A proline, set just after an aspartate and a histidine in a surface loop, marks the centre of this site on a probable isochorismatase from Nocardia. The binder is a nanobody. However plausible they look, all structures and binding outcomes here are computed, not measured.

Target sequence: MTEFPSPSVSKAPRRVCLDAERAGLMVIDVQNGFVNSSSALVVPPIVDLVERWTTNNRPVLMSRYRNYSGSPYERLLGWRELHRAPDIDIIDALVGFLDHPMTTVIDKTGYTALTVEAVEHWHGAGVTDLILCGIATDGCVFKTALDVFEAGFTPWVVVDAVASNTTRHRAQEIHESALLLLARLIGADQLILAADIISALIR

Starting nanobody: EVQLVESGGGLVQAGGSLRLSCAASGSFSSIDKMGWYRQAPGKQRVVVASISSRGRIMYSNSVKGRFTISRDNAKNTVYLQMNSLKPEDTAVYYCWLRLRNNKDYWGQGTQVTVSS

Predicted starting complex, target first:
Amino acid sequence: MTEFPSPSVSKAPRRVCLDAERAGLMVIDVQNGFVNSSSALVVPPIVDLVERWTTNNRPVLMSRYRNYSGSPYERLLGWRELHRAPDIDIIDALVGFLDHPMTTVIDKTGYTALTVEAVEHWHGAGVTDLILCGIATDGCVFKTALDVFEAGFTPWVVVDAVASNTTRHRAQEIHESALLLLARLIGADQLILAADIISALIR
Amino acid sequence: EVQLVESGGGLVQAGGSLRLSCAASGSFSSIDKMGWYRQAPGKQRVVVASISSRGRIMYSNSVKGRFTISRDNAKNTVYLQMNSLKPEDTAVYYCWLRLRNNKDYWGQGTQVTVSS
């Protein structure tokens, strides 16, 4: 059994420090159809991060996935969910933030939340650091983290605010495996706790 | 293309009032949000107040109870009534408009100076 990386809670040096003043928060696919018994536990920390980001006048981007007839998800995975409301809707706990001036909502039909529109938005906001939370660690969060890395932003994956929602495997094992791969591909220091992000925001 | 024209700034003594207005003109799609941001010297531009197309109003904590945002949809105009002004309210105030396609537009800014 492989040990999973744990971010330091001390002031131990990282290769890159979180630049909270230029950090945007990406809330990935926190939708009714993706929240289940395995992923629901990350809802409270995500709501807390969104509230803190908006209160401190920092930008939040919420992605919203929608499936469609004949999509690769249907053809290759046999997965036919997330076509219609209410499954595609952002969860009720976050609805109050949709009208906030610091919140941007984007729609997507693929894994990545770092769409062309999202990149343009982040560049226009002067953002250098992207804080990633949402669903699923092994899917949309995973792909988005790699795209953030390759696009030249600094990714920060909030390990206690991402979760797998898989029903075909043990969700915790898939989540932990995804974090192991992310540590290898974007850097172990880029896996961070929500508490450390909040401390950097206050500072 | 959208053009925002602000008016109503100026110099006022602490405790006084000012009313800002911002008229949107040009060719544009549906408006998602309108509002006001401000930037004090050496500080980031921060939100002051906003109003969404659904009528939801947001105020920053520093202005709640003192400032009132309103809009006139027929004129595509947003207003900011600023009462009980404090020296801390001194800033350049920017009108802001976001369209439903997430495009942002900004006014040129209007100076508000509150003397003690």
């Amino acid at each position: 059994m492989t040990e999973f990386p744990s971010p330091s809670v001390s002031k131990a040096p990282r290769r890159v420090c979180l630049d909270a003043e230029r950090a945007g928060l990406m809330v990935i696919d926190v939708q009714n159809g993706f929240v289940n018994s395995s992923s629901a536990l990350v809802v409270p920390p995500i709501v807390d991060l969104v509230e803190r980001w908006t209160t401190n006048n920092r930008p939040v981007l919420m992605s919203r996935y929608r499936n469609y007839s004949g999509s690769p998800y249907e053809r290759l995975l046999g997965w036919r969910e997330l076509h219609r409301a209410p499954d595609i809707d952002i969860i009720d706990a976050l609805v109050g933030f949709l009208d906030h001036p610091m919140t941007t909502v984007i729609d997507k039909t693929g894994y990545t939340a770092l769409t062309v529109e999202a990149v343009e938005h982040w560049h226009g906001a002067g953002v250098t650091d992207l804080i990633l939370c949402g669903i699923a660690t092994d899917g949309c969060v995973f792909k988005t983290a790699l795209d953030v890395f390759e696009a030249g932003f600094t990714p920060w994956v909030v390990v206690d605010a991402v979760a797998s929602n898989t029903t075909r495997h043990r969700a915790q094992e898939i989540h932990e495996s995804a974090l192991l791969l992310l540590a290898r591909l974007i850097g172990a220091d880029q896996l961070i706790l929500a508490a450390d992000i909040i401390s950097a925001l206050i500072r | 293309e959208v053009q925002l024209v602000e008016s109503g700034g100026g110099l006022v003594q602490a405790g006084g009032s000012l009313r800002l207005s911002c008229a949107a003109s040009g060719s544009f799609s549906s408006i998602d949000k309108m509002g006001w941001y401000r930037q004090a010297p050496g500080k980031q531009r921060v939100v002051v107040a906003s109003i969404s197309s659904r009528g939801r109003i947001m105020y920053s904590n520093s202005v709640k109870g003192r400032f009132t945002i309103s809009r006139d949809n027929a004129k595509n105009t947003v207003y900011l009534q600023m009462n009980s002004l404090k020296p801390e309210d001194t800033a350049v105030y920017y009108c802001w408009l976001r369209l439903r396609n997430n495009k942002d537009y900004w006014g040129q800014g209007t100076q508000v100076t509150v003397s003690s």

Numbering runs sequentially along each chain, without an antibody scheme, and residues are the binder's unless marked as the target's. Initially, CDR1, CDR2 and part of the framework meet the target's D99 to M102 stretch, while CDR3 reaches the strand that follows. Each mutant is built from and compared with the parent, the best design so far.

In CDR3, N101 only grazes target E117. Does N101Y disrupt association with the target?

Prediction: Yes, severely. No reliable binding arrangement emerges, a loss that the asparagine's faint contact does not explain.

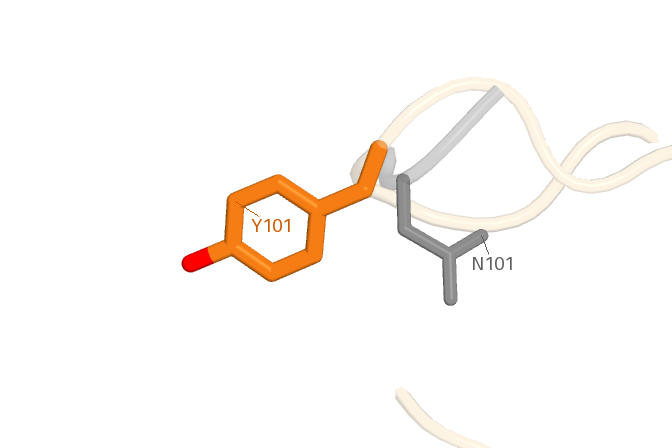
N101Y overlaid on the parent's pose, with the old side chain gray and the new orange; target residues, blue elsewhere, are too distant to draw. These views use one predicted model apiece and draw its polar contacts as dashes; a bond that most other predictions lack is treated as absent in the text.

Is N101L, with leucine replacing that same lightly engaged asparagine, worth pursuing for binding?

Prediction: No, it binds far worse. Its placement is also uncertain. Since both larger, more hydrophobic residues fail, asparagine may help shape the CDR3 loop.

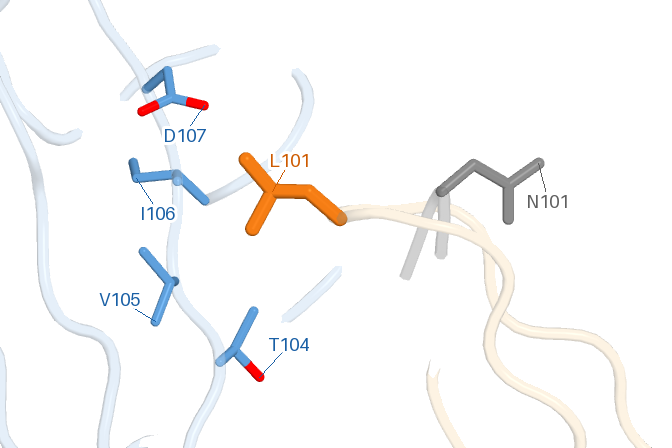
N101L beside target T104, V105, I106 and D107.

M58 in CDR2 rests against target H100 and P101. Is M58L better, worse or the same as the parent for binding?

Prediction: Better, and the edit is kept. Leucine touches only target H100, while S52 gains a hydrogen bond to target D99. The less flexible side chain may help CDR2 settle against the loop.

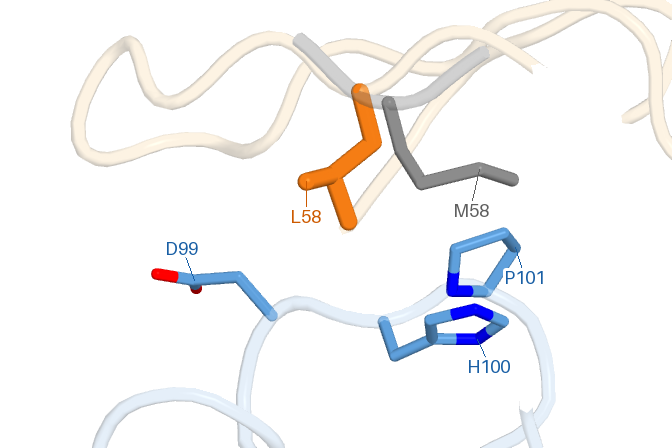
M58L with target D99, H100 and P101.

R98 in CDR3 hydrogen-bonds to target T104 and the backbone of target T103. Would R98P make binding worse or better?

Prediction: Worse. Proline touches target T104 but cannot donate those bonds, a likely cause. The nanobody shifts: K33 meets target P101, S50 bonds to that residue's backbone, and Y37 reaches target A125. Meanwhile, V47 and W96 leave target P101, and V46 leaves target N57.

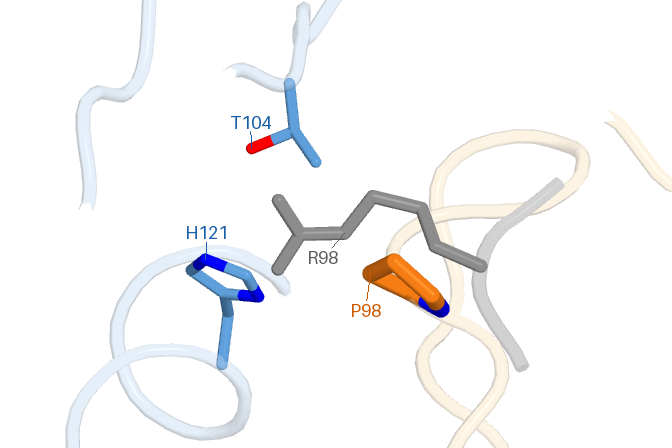
R98P near target T104 and H121, with the parent overlaid on the new pose.

R98K puts a different positive side chain in place of the arginine bonded to target T103 and T104. Where does this mutant land relative to the parent?

Prediction: Far below it, with no dependable docking. Charge alone seems insufficient; arginine's reach and multiple hydrogen-bond donors probably matter.

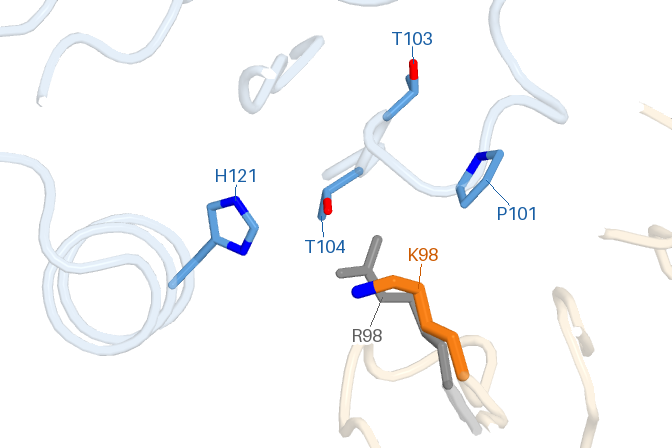
R98K with target P101, T103, T104 and H121.

K33 in CDR1 bonds to the backbone of target L98, H100 and T103. R56 in CDR2 bonds to the backbone of target G96 and touches target D99, while W96 in CDR3 lies against target P101. Does the mutant combining K33R, R56H and W96Y hold on more tightly?

Prediction: Seemingly not; its grip loosens sharply, and no clear pose remains. Arginine may fit poorly among the backbone oxygens around the lysine tip, but the three effects cannot be separated.

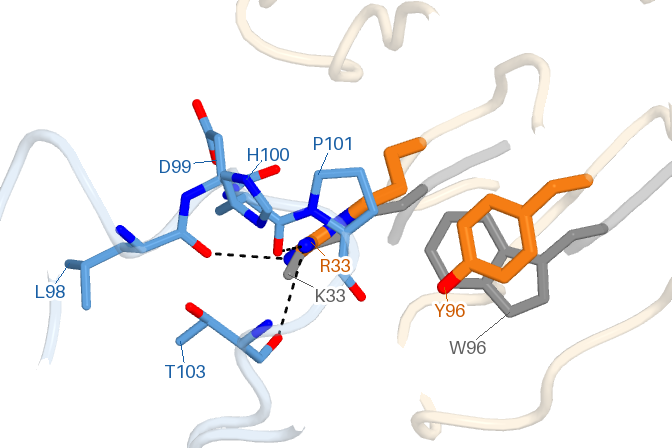
K33R and W96Y beside target L98 through P101 and T103.

K33F, R56Y and R98H replace three residues that hydrogen-bond to the target's backbone with aromatic ones. Do they disrupt association?

Prediction: Yes, drastically. No convincing complex forms. Removing so much positive charge and hydrogen bonding is a plausible cause, though no single edit can be blamed.

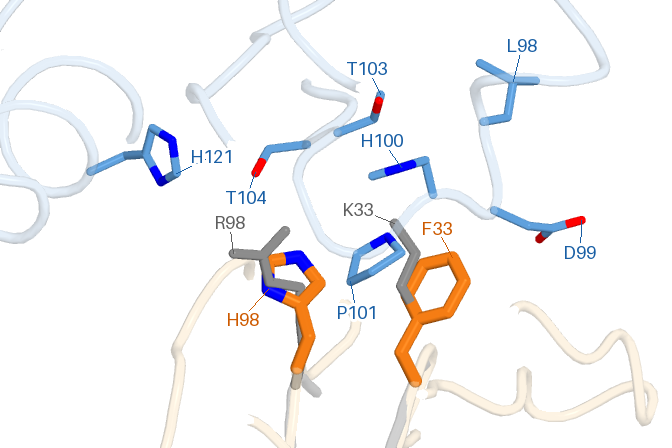
K33F and R98H on the parent's pose, with target residues including D99, H100, T103 and T104.

W96V swaps the broad ring against target P101 for a small branched side chain. Is it worth pursuing for binding?

Prediction: No, it binds much worse and cannot be placed with confidence. Proline stacks well on aromatic rings, and valine is probably too short to supply a comparable surface.

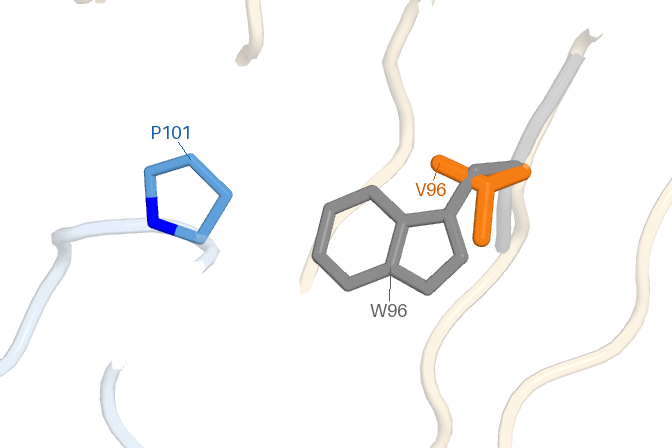
W96V on the parent's pose, next to target P101.

R54 in CDR2 forms a salt bridge with target D99. Is R54H better, worse or the same for binding?

Prediction: Worse. Histidine scarcely reaches the aspartate, and S52 loses its hydrogen bond to it too. Shorter and mostly uncharged, histidine is presumably a poorer partner for the carboxylate.

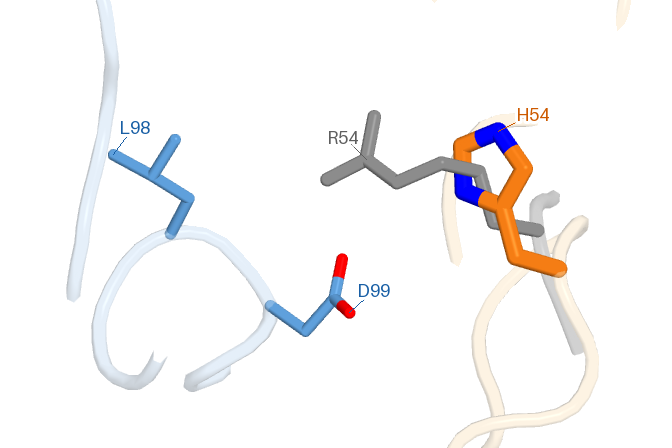
R54H with target L98 and D99.

S50 in CDR2 sits against target P101. Hypothetically, would S50D make binding worse or better?

Prediction: Far worse, without a trustworthy pose. Burying a negative charge against a nonpolar ring, close to the acidic target D99, is probably costly.

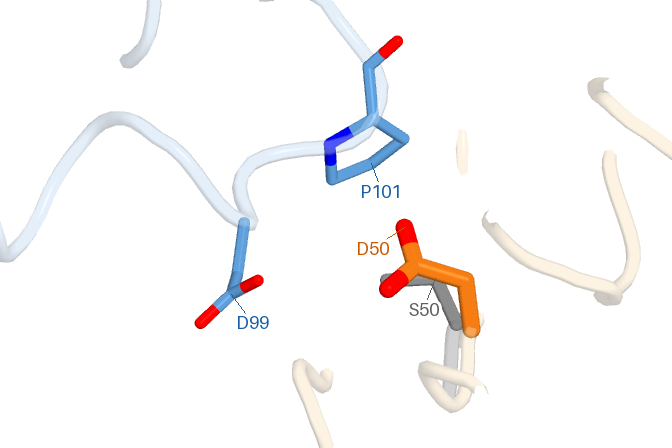
S50D on the parent's pose, with target D99 and P101.

R98W brings a bulky ring to the position that bonds with target T103 and T104. Where does it land relative to the parent?

Prediction: Far below it. The binding geometry is unresolved. Like proline and lysine, tryptophan seems unable to reproduce arginine's bonds to the strand.

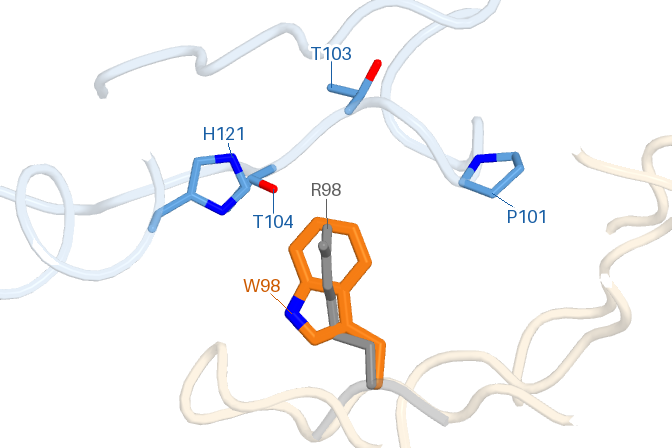
R98W on the parent's pose, among target P101, T103, T104 and H121.

R56 touches target G96 and D99 and bonds to the glycine's backbone. Does the R56V mutant hold on more tightly?

Prediction: Seemingly yes, and R56V joins M58L in the parent. Valine gives up target G96 but still rests on target D99. A compact side chain may cost less to immobilize than a long arginine, outweighing the lost bond.

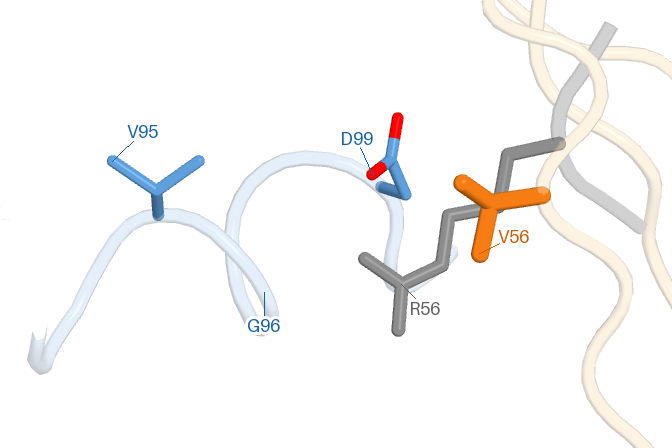
R56V with target V95, G96 and D99.

V56Y enlarges the residue now resting on target D99. Does it disrupt association?

Prediction: Yes, strongly. Tyrosine still touches the aspartate, though K33 no longer lies against target H100. The bulk may unsettle the fit, but these small contact changes hardly explain so large a drop.

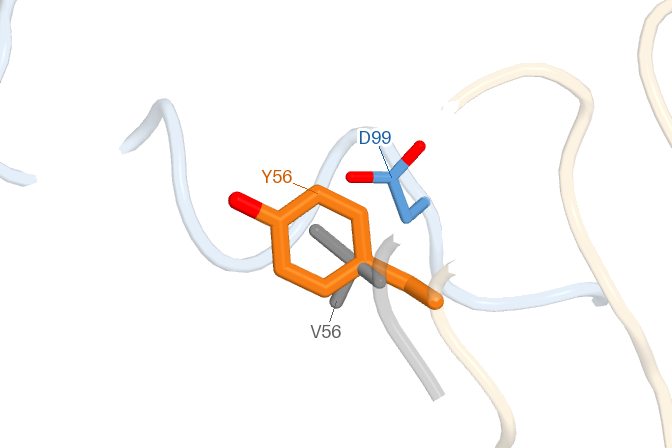
V56Y beside target D99.

S29 and M34 in CDR1 make no lasting target contact, while L58 touches target H100. Is the combination of S29G, M34V and L58Y worth pursuing for binding?

Prediction: Yes, it binds better, and all three edits carry forward. Tyrosine spans target H100 and P101, whose rings suit an aromatic partner. G29 and V34 remain unengaged but could affect the shape of CDR1, so credit belongs to the set.

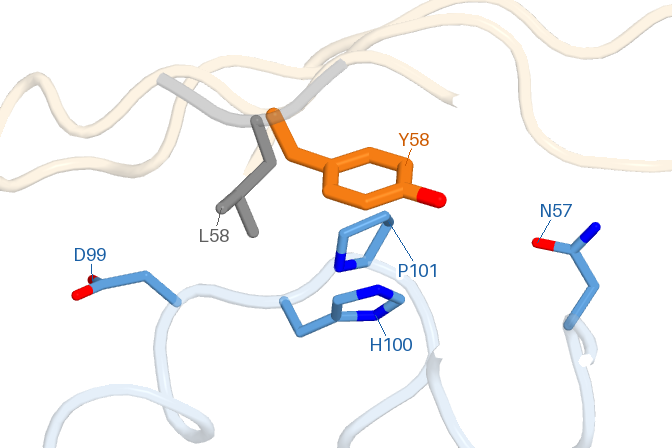
L58Y with target N57, D99, H100 and P101.

In this parent, V56 touches target D99, R98 bonds to target T104, and N101 brushes target E117. Is the mutant with V56L, R98Q and N101G better, worse or the same?

Prediction: Much worse, with no well-defined complex. Earlier single edits make positions 98 and 101 suspects, but this mutant isolates neither.

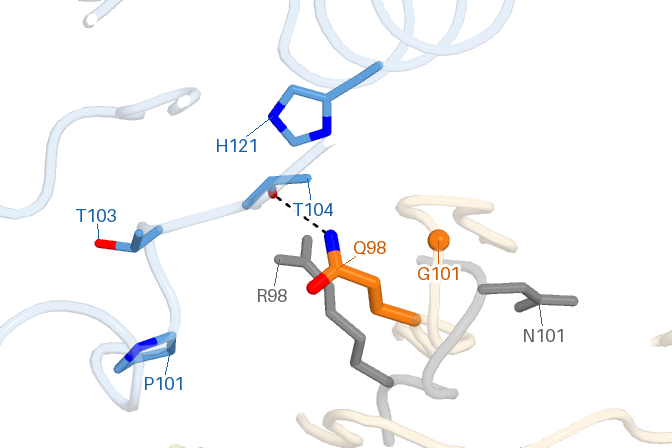
R98Q and N101G with target P101, T103, T104 and H121.

S50G removes the small side chain lying against target P101. Would that make binding worse or better?

Prediction: Neither, more or less, and the parent keeps serine. Glycine only skims the proline. Taken with S50D, this suggests that being small and uncharged matters more here than having a hydroxyl.

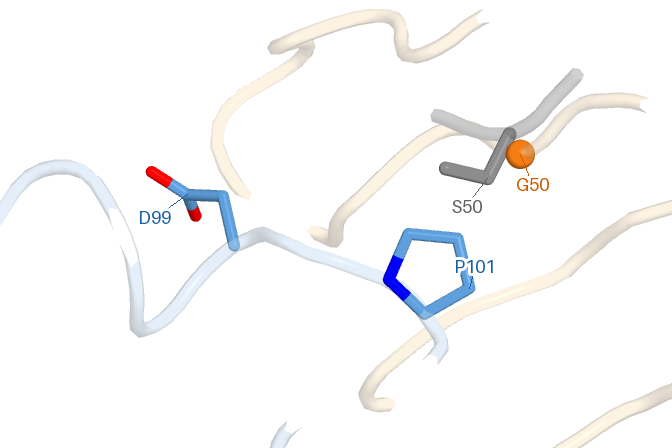
S50G near target D99 and P101.

S52 in CDR2 nestles against target D99 and hydrogen-bonds to it. Where does S52Q land relative to the parent?

Prediction: Far below it. Glutamine hardly contacts the aspartate, and the nanobody moves. K33 loses target D99 and its bonds to the backbone of target L98 and H100. K33 and R98 now bond to the backbone of target P101, and N102 to target H121. The longer side chain probably pushes the interface out of register.

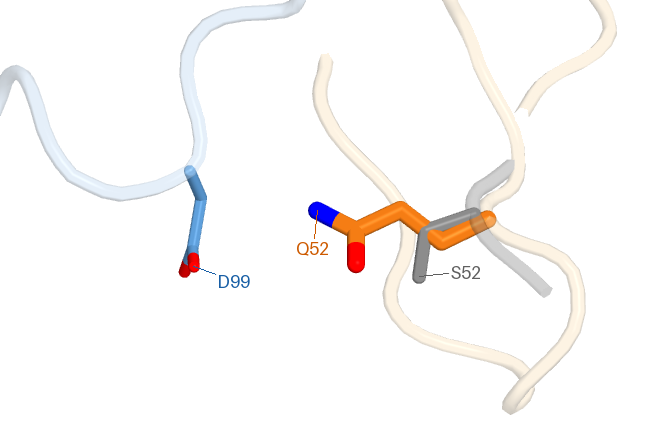
S52Q and target D99, with the parent overlaid on the new pose.

K33 holds the target loop's backbone, and W96 covers target P101. N102 in CDR3 touches target T104 and bonds to target E117 and the backbone of target V105. Does the mutant with K33H, W96M and N102H hold on more tightly?

Prediction: Seemingly not; its grip weakens greatly. H33 just grazes target P101, M96 has no stable contact, and H102 leans on target V105. In the shifted pose, Y37 bonds to the backbone of target P101 and Q44 meets target E21 and R22, while S52 and R54 release target D99. Losing several anchors together likely outweighs these additions.

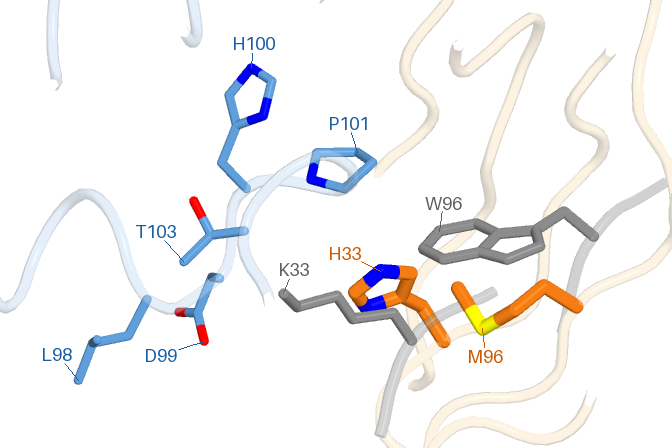
K33H and W96M with target L98 through P101 and T103.

The best design overall carries S29G, M34V, R56V and M58Y, the last reached by way of leucine. It is predicted to bind far better than the starting nanobody, with a confidently modelled interface.

Final sequence: EVQLVESGGGLVQAGGSLRLSCAASGSFGSIDKVGWYRQAPGKQRVVVASISSRGVIYYSNSVKGRFTISRDNAKNTVYLQMNSLKPEDTAVYYCWLRLRNNKDYWGQGTQVTVSS

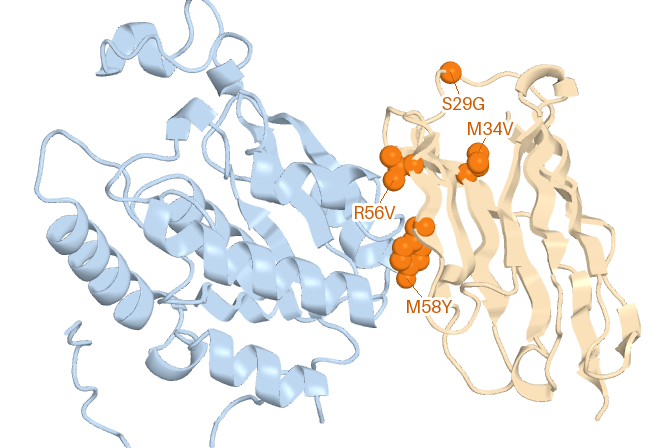
The final complex, with the target pale blue, the binder pale orange and side chains that differ from the start as orange spheres.

The predictions favor a binder that surrounds the target's D99 to P101 stretch with closely fitted polar contacts and rings. Lysine at 33 bonds to the backbone there, although it is never edited alone. Target D99 is best served by a short hydrogen-bond donor at 52, arginine at 54 and compact valine at 56. Around target H100 and P101, the favored set is tryptophan at 96, a small neutral residue at 50 and tyrosine at 58, whose support comes from a combined edit. Framework Y37 and V47 add packing against target M102.

Along the target strand, the predictions favor keeping R98 and N102 for their hydrogen bonds, though N102 is also never edited alone, and keeping N101 despite its faint contact. They argue against an acid at 50, a long side chain at 52, a bulky ring at 56, a small residue at 96, large hydrophobic residues at 101, and replacing R98, even with lysine.